# Editing a nanobody against a bacterial pyrophosphatase

The target, a pyrophosphatase from Bailinhaonella thermotolerans: MDVRTAQKLVMENKHAKGFNVTDVPLEVCLLQGEIAEFFTAWRTSEGDAAEELADVALYVLGLAGILNIDLAEQMEQKISKNAARVYERGANGVMYKTTPEQTSAEH

The starting nanobody: EVQLVESGGGLVQPGGSLRLSCAASGSLFGVIVMAWYRQAPGKGRELVAGINEYGIIIYADSVKGRFTISRDNAKNTLYLQMNSLRPEDTAVYYCAFVFRRGGAMAYDMYWGQGTLVTVSS

Modelled complex:
Amino acid sequence: MDVRTAQKLVMENKHAKGFNVTDVPLEVCLLQGEIAEFFTAWRTSEGDAAEELADVALYVLGLAGILNIDLAEQMEQKISKNAARVYERGANGVMYKTTPEQTSAEH
Amino acid sequence: EVQLVESGGGLVQPGGSLRLSCAASGSLFGVIVMAWYRQAPGKGRELVAGINEYGIIIYADSVKGRFTISRDNAKNTLYLQMNSLRPEDTAVYYCAFVFRRGGAMAYDMYWGQGTLVTVSS
Repeated sequence: MDVRTAQKLVMENKHAKGFNVTDVPLEVCLLQGEIAEFFTAWRTSEGDAAEELADVALYVLGLAGILNIDLAEQMEQKISKNAARVYERGANGVMYKTTPEQTSAEH
Repeated sequence: EVQLVESGGGLVQPGGSLRLSCAASGSLFGVIVMAWYRQAPGKGRELVAGINEYGIIIYADSVKGRFTISRDNAKNTLYLQMNSLRPEDTAVYYCAFVFRRGGAMAYDMYWGQGTLVTVSS
């Protein structure tokens, strides 16, 4: 299943069940809580960390849908932009970037 | 099954302060967000401040630095301290509690009846 299809399915389910499709601040509150749920499941080895992480992704897709953002397109552009960035090892062994971004601006 | 009662609204001059309270009765089992909303005349209801079950807080940009949300779990009470009030803060303020219903995106919201805040000379 690709990102665009997943976003469509999330929004169809929200509409069909009357879930929130307008209140962005509320969804941000809920997303932050879901991130904490995932971390707790992973750290304690209790619950299902994989399922909690899937829930985090579903909230991100829902936010994109509420905001009319094509997340698949935005992810593709950002991945390409990041891949064009060059990092070099400094004298202290720490990696740092040395090449400006060469893809279309993303802001 | 949860009932919410707001209090603390009233008439205040610009620059003044008010403290809103939301007393909850009934079980808070499963609550995941506690929030204050407001609705000005002729406008939609907007989230002013929210706190989730992990203590993470968000504010609307228009109230950041002036309003503080807090809770007293022993008293099942949510608060909104409103300082440096402006005429545009005039609205009916509602508390809302959000409860998990199963899956991540399934929840119920319960609302209080609202308390009027009027900021005027």

The site is mostly helical. Target Pro25, Leu26, Cys29 and Leu30 form a hydrophobic patch beside acidic Glu34 and Glu37, while the nanobody's CDR3 loop reaches target Val10, Phe19, Leu58 and Tyr59. Numbering is sequential along each chain, not by an antibody scheme.

No experiment underlies these structures or outcomes; all are predictions. Each variant edits the incumbent, the best nanobody so far, and is compared with it.

## Ile32→Tyr/Val33→Met/Asn52→Met/Ile58→Leu

Ile32, Val33 and Ile58 cover the hydrophobic patch, and Asn52 hydrogen-bonds to the backbone of target Cys29. Does this surface welcome more bulk?

Result: Predicted affinity falls sharply, and no reliable pose emerges. Crowding is plausible, but no single edit can be blamed.

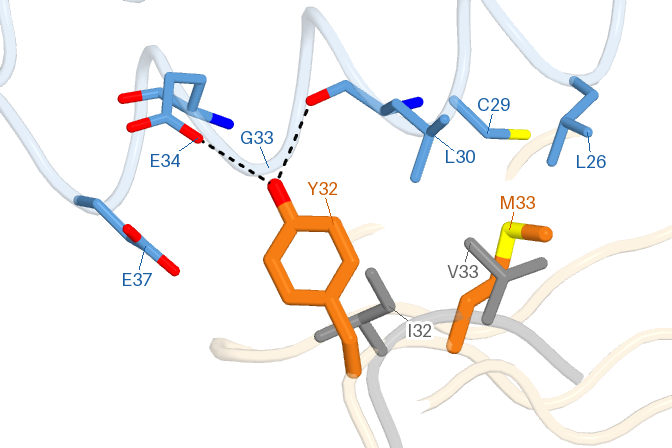
Ile32→Tyr/Val33→Met near target Leu26, Cys29 and Leu30, with old side chains gray, new ones orange and target residues blue. In every panel, a dashed line is a polar contact in that particular model; the text counts only contacts that most of the models share.

## Tyr54→Asn/Ile58→Leu

Tyr54 lies against target Gly33, Ala36 and Glu37, hydrogen-bonding to the last; Ile58 touches target Pro25 and Cys29. Does the ring matter?

Result: The pair is predicted to be tolerated, and the incumbent stays. Asn54 bonds to target Gly33's backbone, and Leu58 meets target Val28 and Cys29. These contacts may offset losses elsewhere, including binder Asn52's hydrogen bond and Arg100's salt bridge to target Glu37.

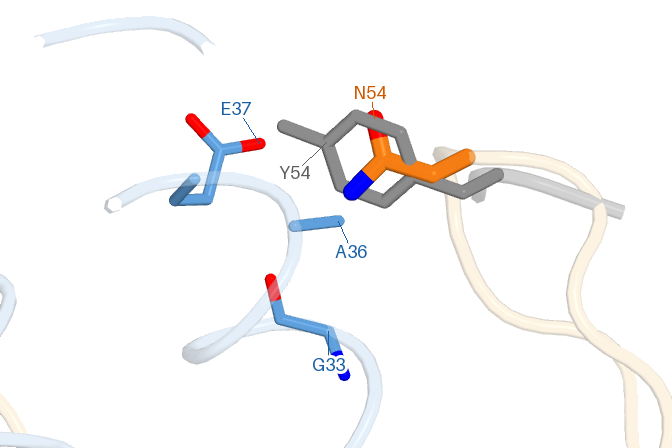
Tyr54→Asn beside target Gly33, Ala36 and Glu37.

## Asn52→Trp/Met105→Val

Asn52 bonds to target Cys29, while Met105 nestles among target Val10, Lys14, Phe19, Leu58 and Tyr59. What if one grows and the other shrinks?

Result: This is expected to hurt badly. The model cannot place the nanobody confidently; tryptophan may crowd the helix, or valine underfill the pocket.

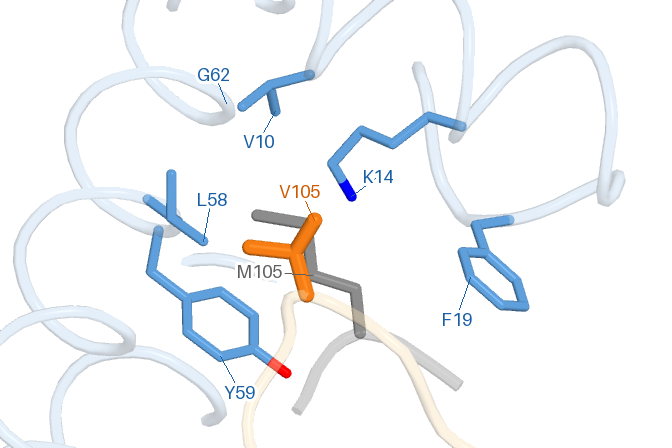
Met105→Val among target Val10, Phe19, Leu58 and Tyr59.

## Gly50→Lys/Asn52→Lys/Val98→Ile/Arg100→Phe

Gly50 and Asn52 face target Cys29, Val98 grazes target Leu26, and Arg100 pairs with target Glu34 and Glu37. Can the positive charge move?

Result: The variant is far inferior by the score, with no dependable pose. Lysines beside a hydrophobic patch and lost salt bridges could both contribute.

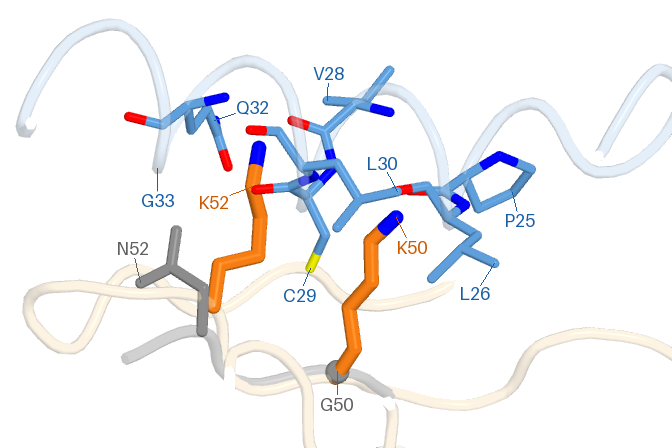
Asn52→Lys/Gly50→Lys, overlaid on the incumbent's pose, near target Pro25 and Cys29.

## Ala104→Tyr/Met105→Phe

Ala104 touches target Asp55 and bonds through its backbone to target Tyr59; Met105 fills the adjoining pocket. Do aromatics suit these positions?

Result: Predicted affinity holds roughly level, so neither edit is kept. Tyr104 trades alanine's contacts for target Leu58. Phe105 retains methionine's partners, suggesting room for a ring.

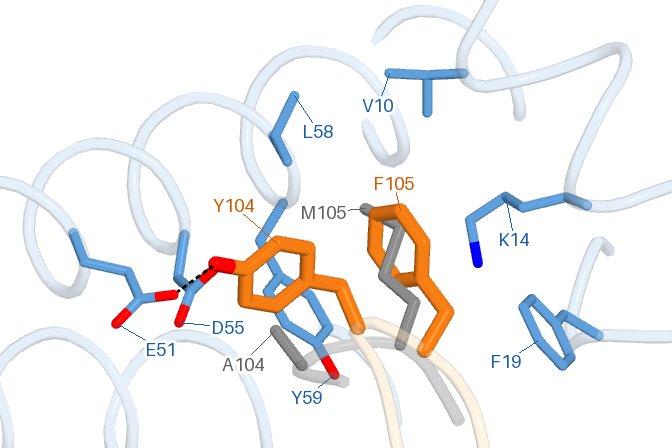
Met105→Phe/Ala104→Tyr with target Phe19, Asp55, Leu58 and Tyr59.

## Gly50→Leu/Ala104→Met

Gly50 only brushes target Cys29, and Ala104 rests on target Asp55. What do longer hydrophobic side chains bring?

Result: They are predicted to be severely damaging. No convincing complex forms, perhaps because position 50 has little room.

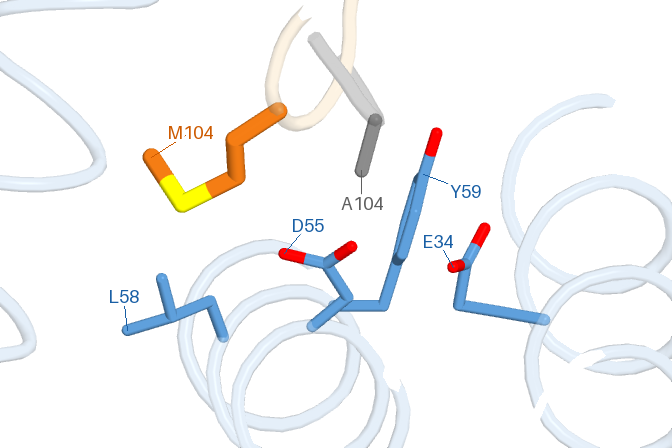
Ala104→Met near target Asp55, Leu58 and Tyr59.

## Met34→Gln/Gly103→Glu/Met105→Leu/Met109→Ile

Met34 and Gly103 lack steady target contacts, Met105 occupies the pocket, and Met109 leans on target Leu26. How does a more polar combination fare?

Result: Predicted affinity rises, and all four edits carry forward. Glu103 hydrogen-bonds to target Asn13 and forms a salt bridge with target Lys17. That pairing may outweigh lighter packing by Leu105 and Ile109, though its effect is not isolated.

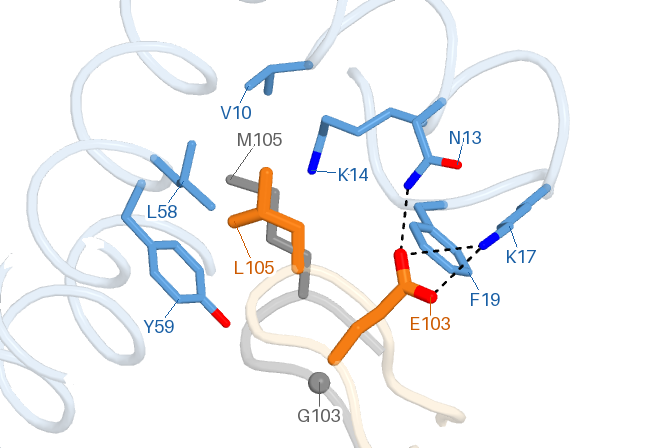
Met105→Leu/Gly103→Glu with target Asn13, Lys17, Leu58 and Tyr59.

## Ile56→Gln/Val98→Leu

Ile56 touches target Gln32, and Val98 skims target Leu26. Does extra reach count?

Result: The score is about level, leaving the incumbent in place. Gln56 keeps its partner and Leu98 settles against target Leu26, apparently adding little.

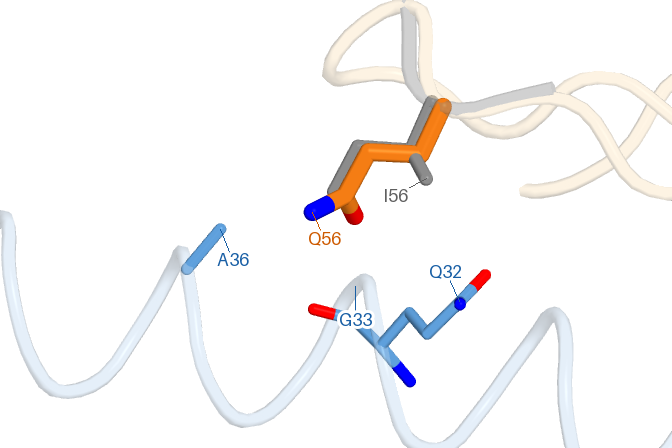
Ile56→Gln beside target Gln32.

## Gly50→Asn/Glu103→Leu

Gly50 sits by target Cys29, while Glu103 engages target Asn13 and Lys17. What follows from adding an amide and removing a charge?

Result: The pair is predicted to weaken binding greatly, and the pose becomes uncertain. Crowding at position 50 may compound the lost salt bridge.

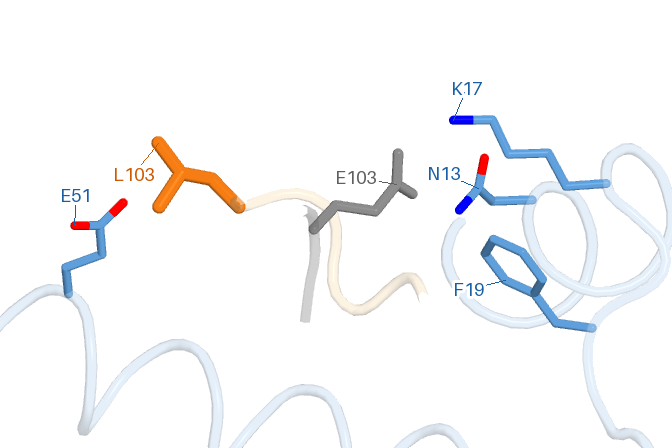
Glu103→Leu near target Asn13 and Lys17.

## Ile32→Val/Gly50→Gln/Tyr54→Trp/Leu105→Met

The old residues respectively meet target Leu30, Cys29, the helix around Ala36, and the pocket. Does resizing them improve the fit?

Result: Predicted affinity drops steeply. Gln50 bonds to target Pro25's backbone and Met105 regains pocket contacts, but Trp54 touches only target Ala36. Binder Leu47 loses target Leu26, and binder Tyr107 its bond to target Glu27, so the new contacts may come at the cost of a shifted interface.

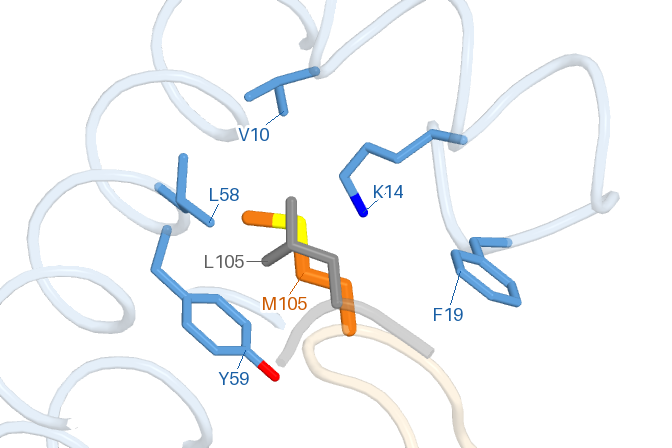
Leu105→Met among target Val10, Lys14, Phe19, Leu58 and Tyr59.

## Ile51→Lys/Tyr54→Phe/Leu105→Lys/Ile109→Pro

Ile51 and Ile109 skirt the hydrophobic patch, Tyr54 lies over target Ala36, and Leu105 contacts target Val10, Leu58 and Tyr59. Is there a place here for lysine and proline?

Result: The combination is expected to hurt greatly, and yields no trustworthy pose. A buried charge at 105 or a proline-distorted loop could explain it.

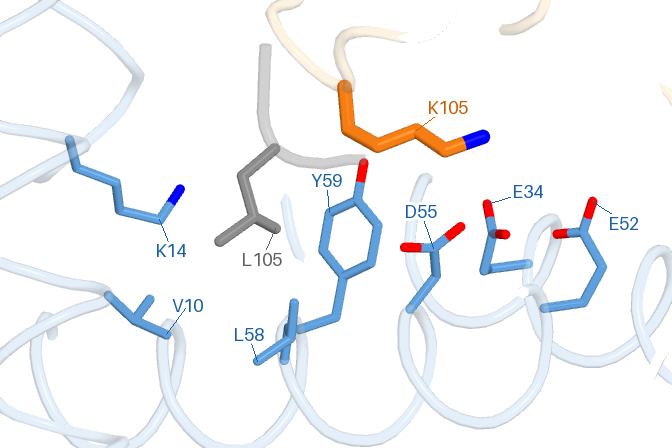
Leu105→Lys near target Val10, Asp55, Leu58 and Tyr59.

## Asn52→Tyr/Tyr54→Leu

Asn52 bonds to target Cys29, and Tyr54 to target Glu37. Can the ring move along CDR2?

Result: By the score, this variant is far inferior. Its placement is unresolved; tyrosine may be too large so near the target backbone.

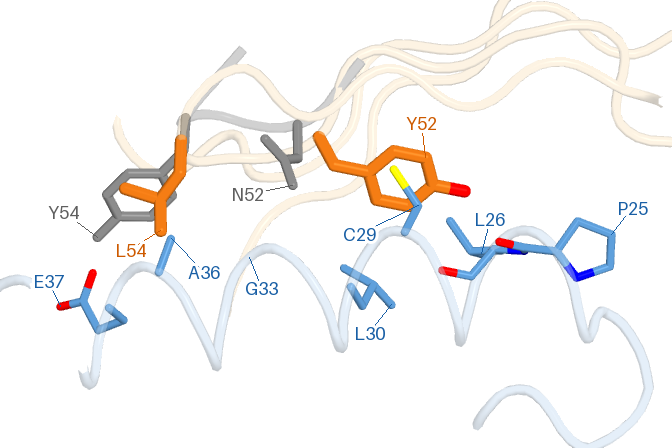
Asn52→Tyr/Tyr54→Leu, overlaid on the incumbent's pose, near target Cys29, Gly33 and Glu37.

## Val31→Leu/Ile32→Val/Tyr54→Phe/Tyr107→Val

Val31 has no steady partner, and Ile32 touches target Leu30. Tyr54 hydrogen-bonds to target Glu37, and Tyr107 to target Asn20 and Glu27. How much do these bonds matter?

Result: The edits are predicted to be tolerated but are not adopted. Phe54 preserves the ring's packing, and Val32 and Val107 touch target Leu30, suggesting the bonds are dispensable in this combination.

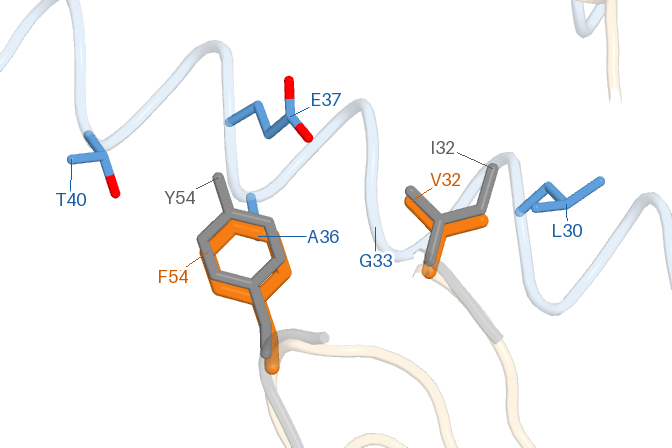
Tyr54→Phe/Ile32→Val with target Leu30, Gly33, Ala36 and Glu37.

## Gly50→Asp/Ile51→Met/Ile56→Leu/Ala104→Leu

Gly50 and Ile51 graze target Cys29, Ile56 meets target Gln32, and Ala104 meets target Asp55. How does an acid beside the patch fare in this company?

Result: Predicted binding weakens drastically, with no settled pose. Burying Asp50 is one possible cost among several.

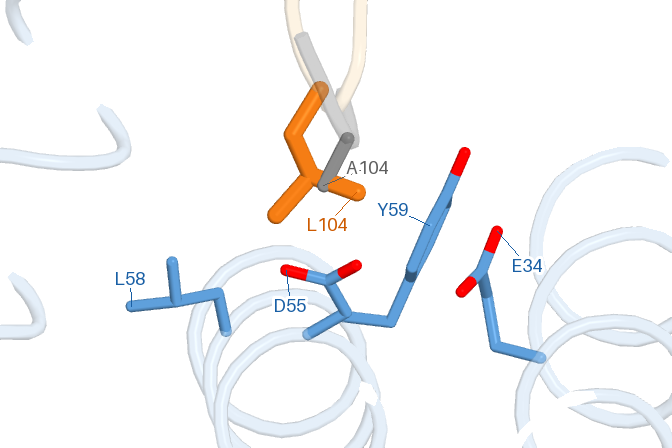
Ala104→Leu near target Asp55, Leu58 and Tyr59.

## Tyr54→Phe/Glu103→Phe/Leu105→Phe/Ala106→Val

Tyr54 contacts target Glu37, Glu103 pairs with target Lys17, Leu105 sits in the pocket, and Ala106 touches target Phe19. Does a more hydrophobic surface pay?

Result: Predicted affinity falls. Phe54, Phe105 and Val106 all pack against the target, but Phe103 finds no steady partner. Since phenylalanine is tolerated at 54 and 105 in other variants, losing glutamate is the likeliest cause.

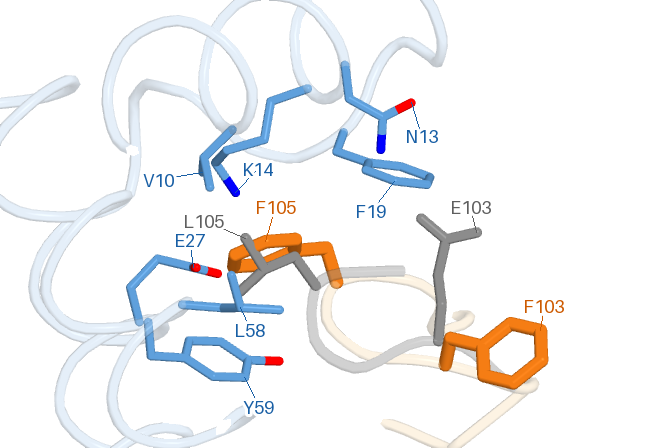
Leu105→Phe/Glu103→Phe with target Asn13, Phe19, Leu58 and Tyr59.

## Ile32→Val/Gly55→Ser

Ile32 rests on target Leu30, while Gly55 makes no lasting contact. Do such small edits register?

Result: The pair is predicted to be advantageous, and the variant becomes the incumbent. Val32 keeps the same partner and Ser55 gains none, so the contacts do not explain the gain.

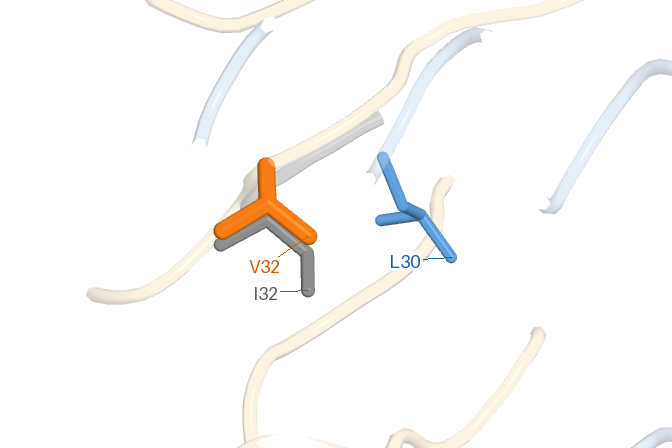
Ile32→Val beside target Leu30.

## Tyr54→Phe/Val98→Pro

Tyr54 now lies on target Gly33, Ala36 and Glu37 without a hydrogen bond, and Val98 just reaches target Leu26. What comes of removing a hydroxyl and constraining the backbone?

Result: The edits are expected to hurt. Phe54 keeps its contacts and Pro98 presses against target Leu26, so the cost may lie in backbone strain at the base of CDR3.

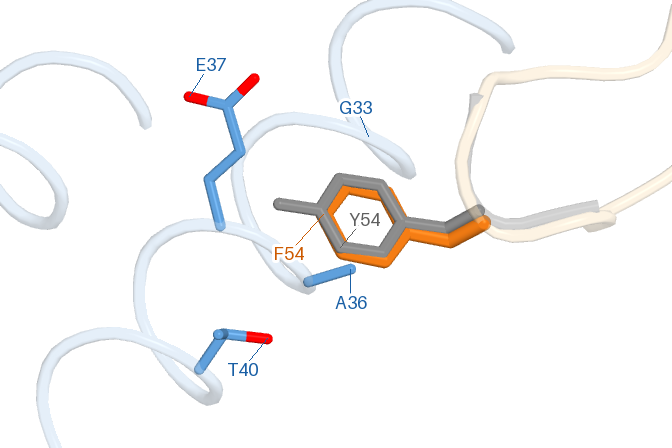
Tyr54→Phe beside target Gly33, Ala36 and Glu37.

## What the target wants

The best design carries Ile32→Val/Met34→Gln/Gly55→Ser/Gly103→Glu/Met105→Leu/Met109→Ile. It is superior to the start by the score, with a moderately confident predicted interface.

Its sequence: EVQLVESGGGLVQPGGSLRLSCAASGSLFGVVVQAWYRQAPGKGRELVAGINEYSIIIYADSVKGRFTISRDNAKNTLYLQMNSLRPEDTAVYYCAFVFRRGEALAYDIYWGQGTLVTVSS

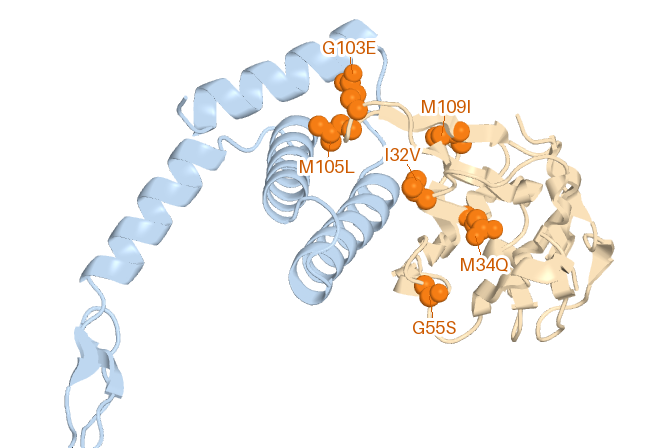
The final complex, with the target pale blue, the nanobody pale orange and side chains that differ from the start as orange spheres.

The predictions favor covering the target's hydrophobic patch with modest aliphatic side chains at binder positions 32, 33, 47 and 58, and placing a sizeable hydrophobic residue at 105 against target Leu58 and Tyr59. Around these, they favor complementary charges: binder Arg100 facing target Glu34 and Glu37, and binder Glu103 facing target Lys17. Binder positions 54, 56 and 107 appear more forgiving.

They also favor keeping binder Gly50 and Asn52, since every variant enlarging either scores far lower, though always alongside other edits. With the same caveat, they argue against hydrophobic replacements at 100 or 103, valine or lysine at 105, and proline at 98 or 109.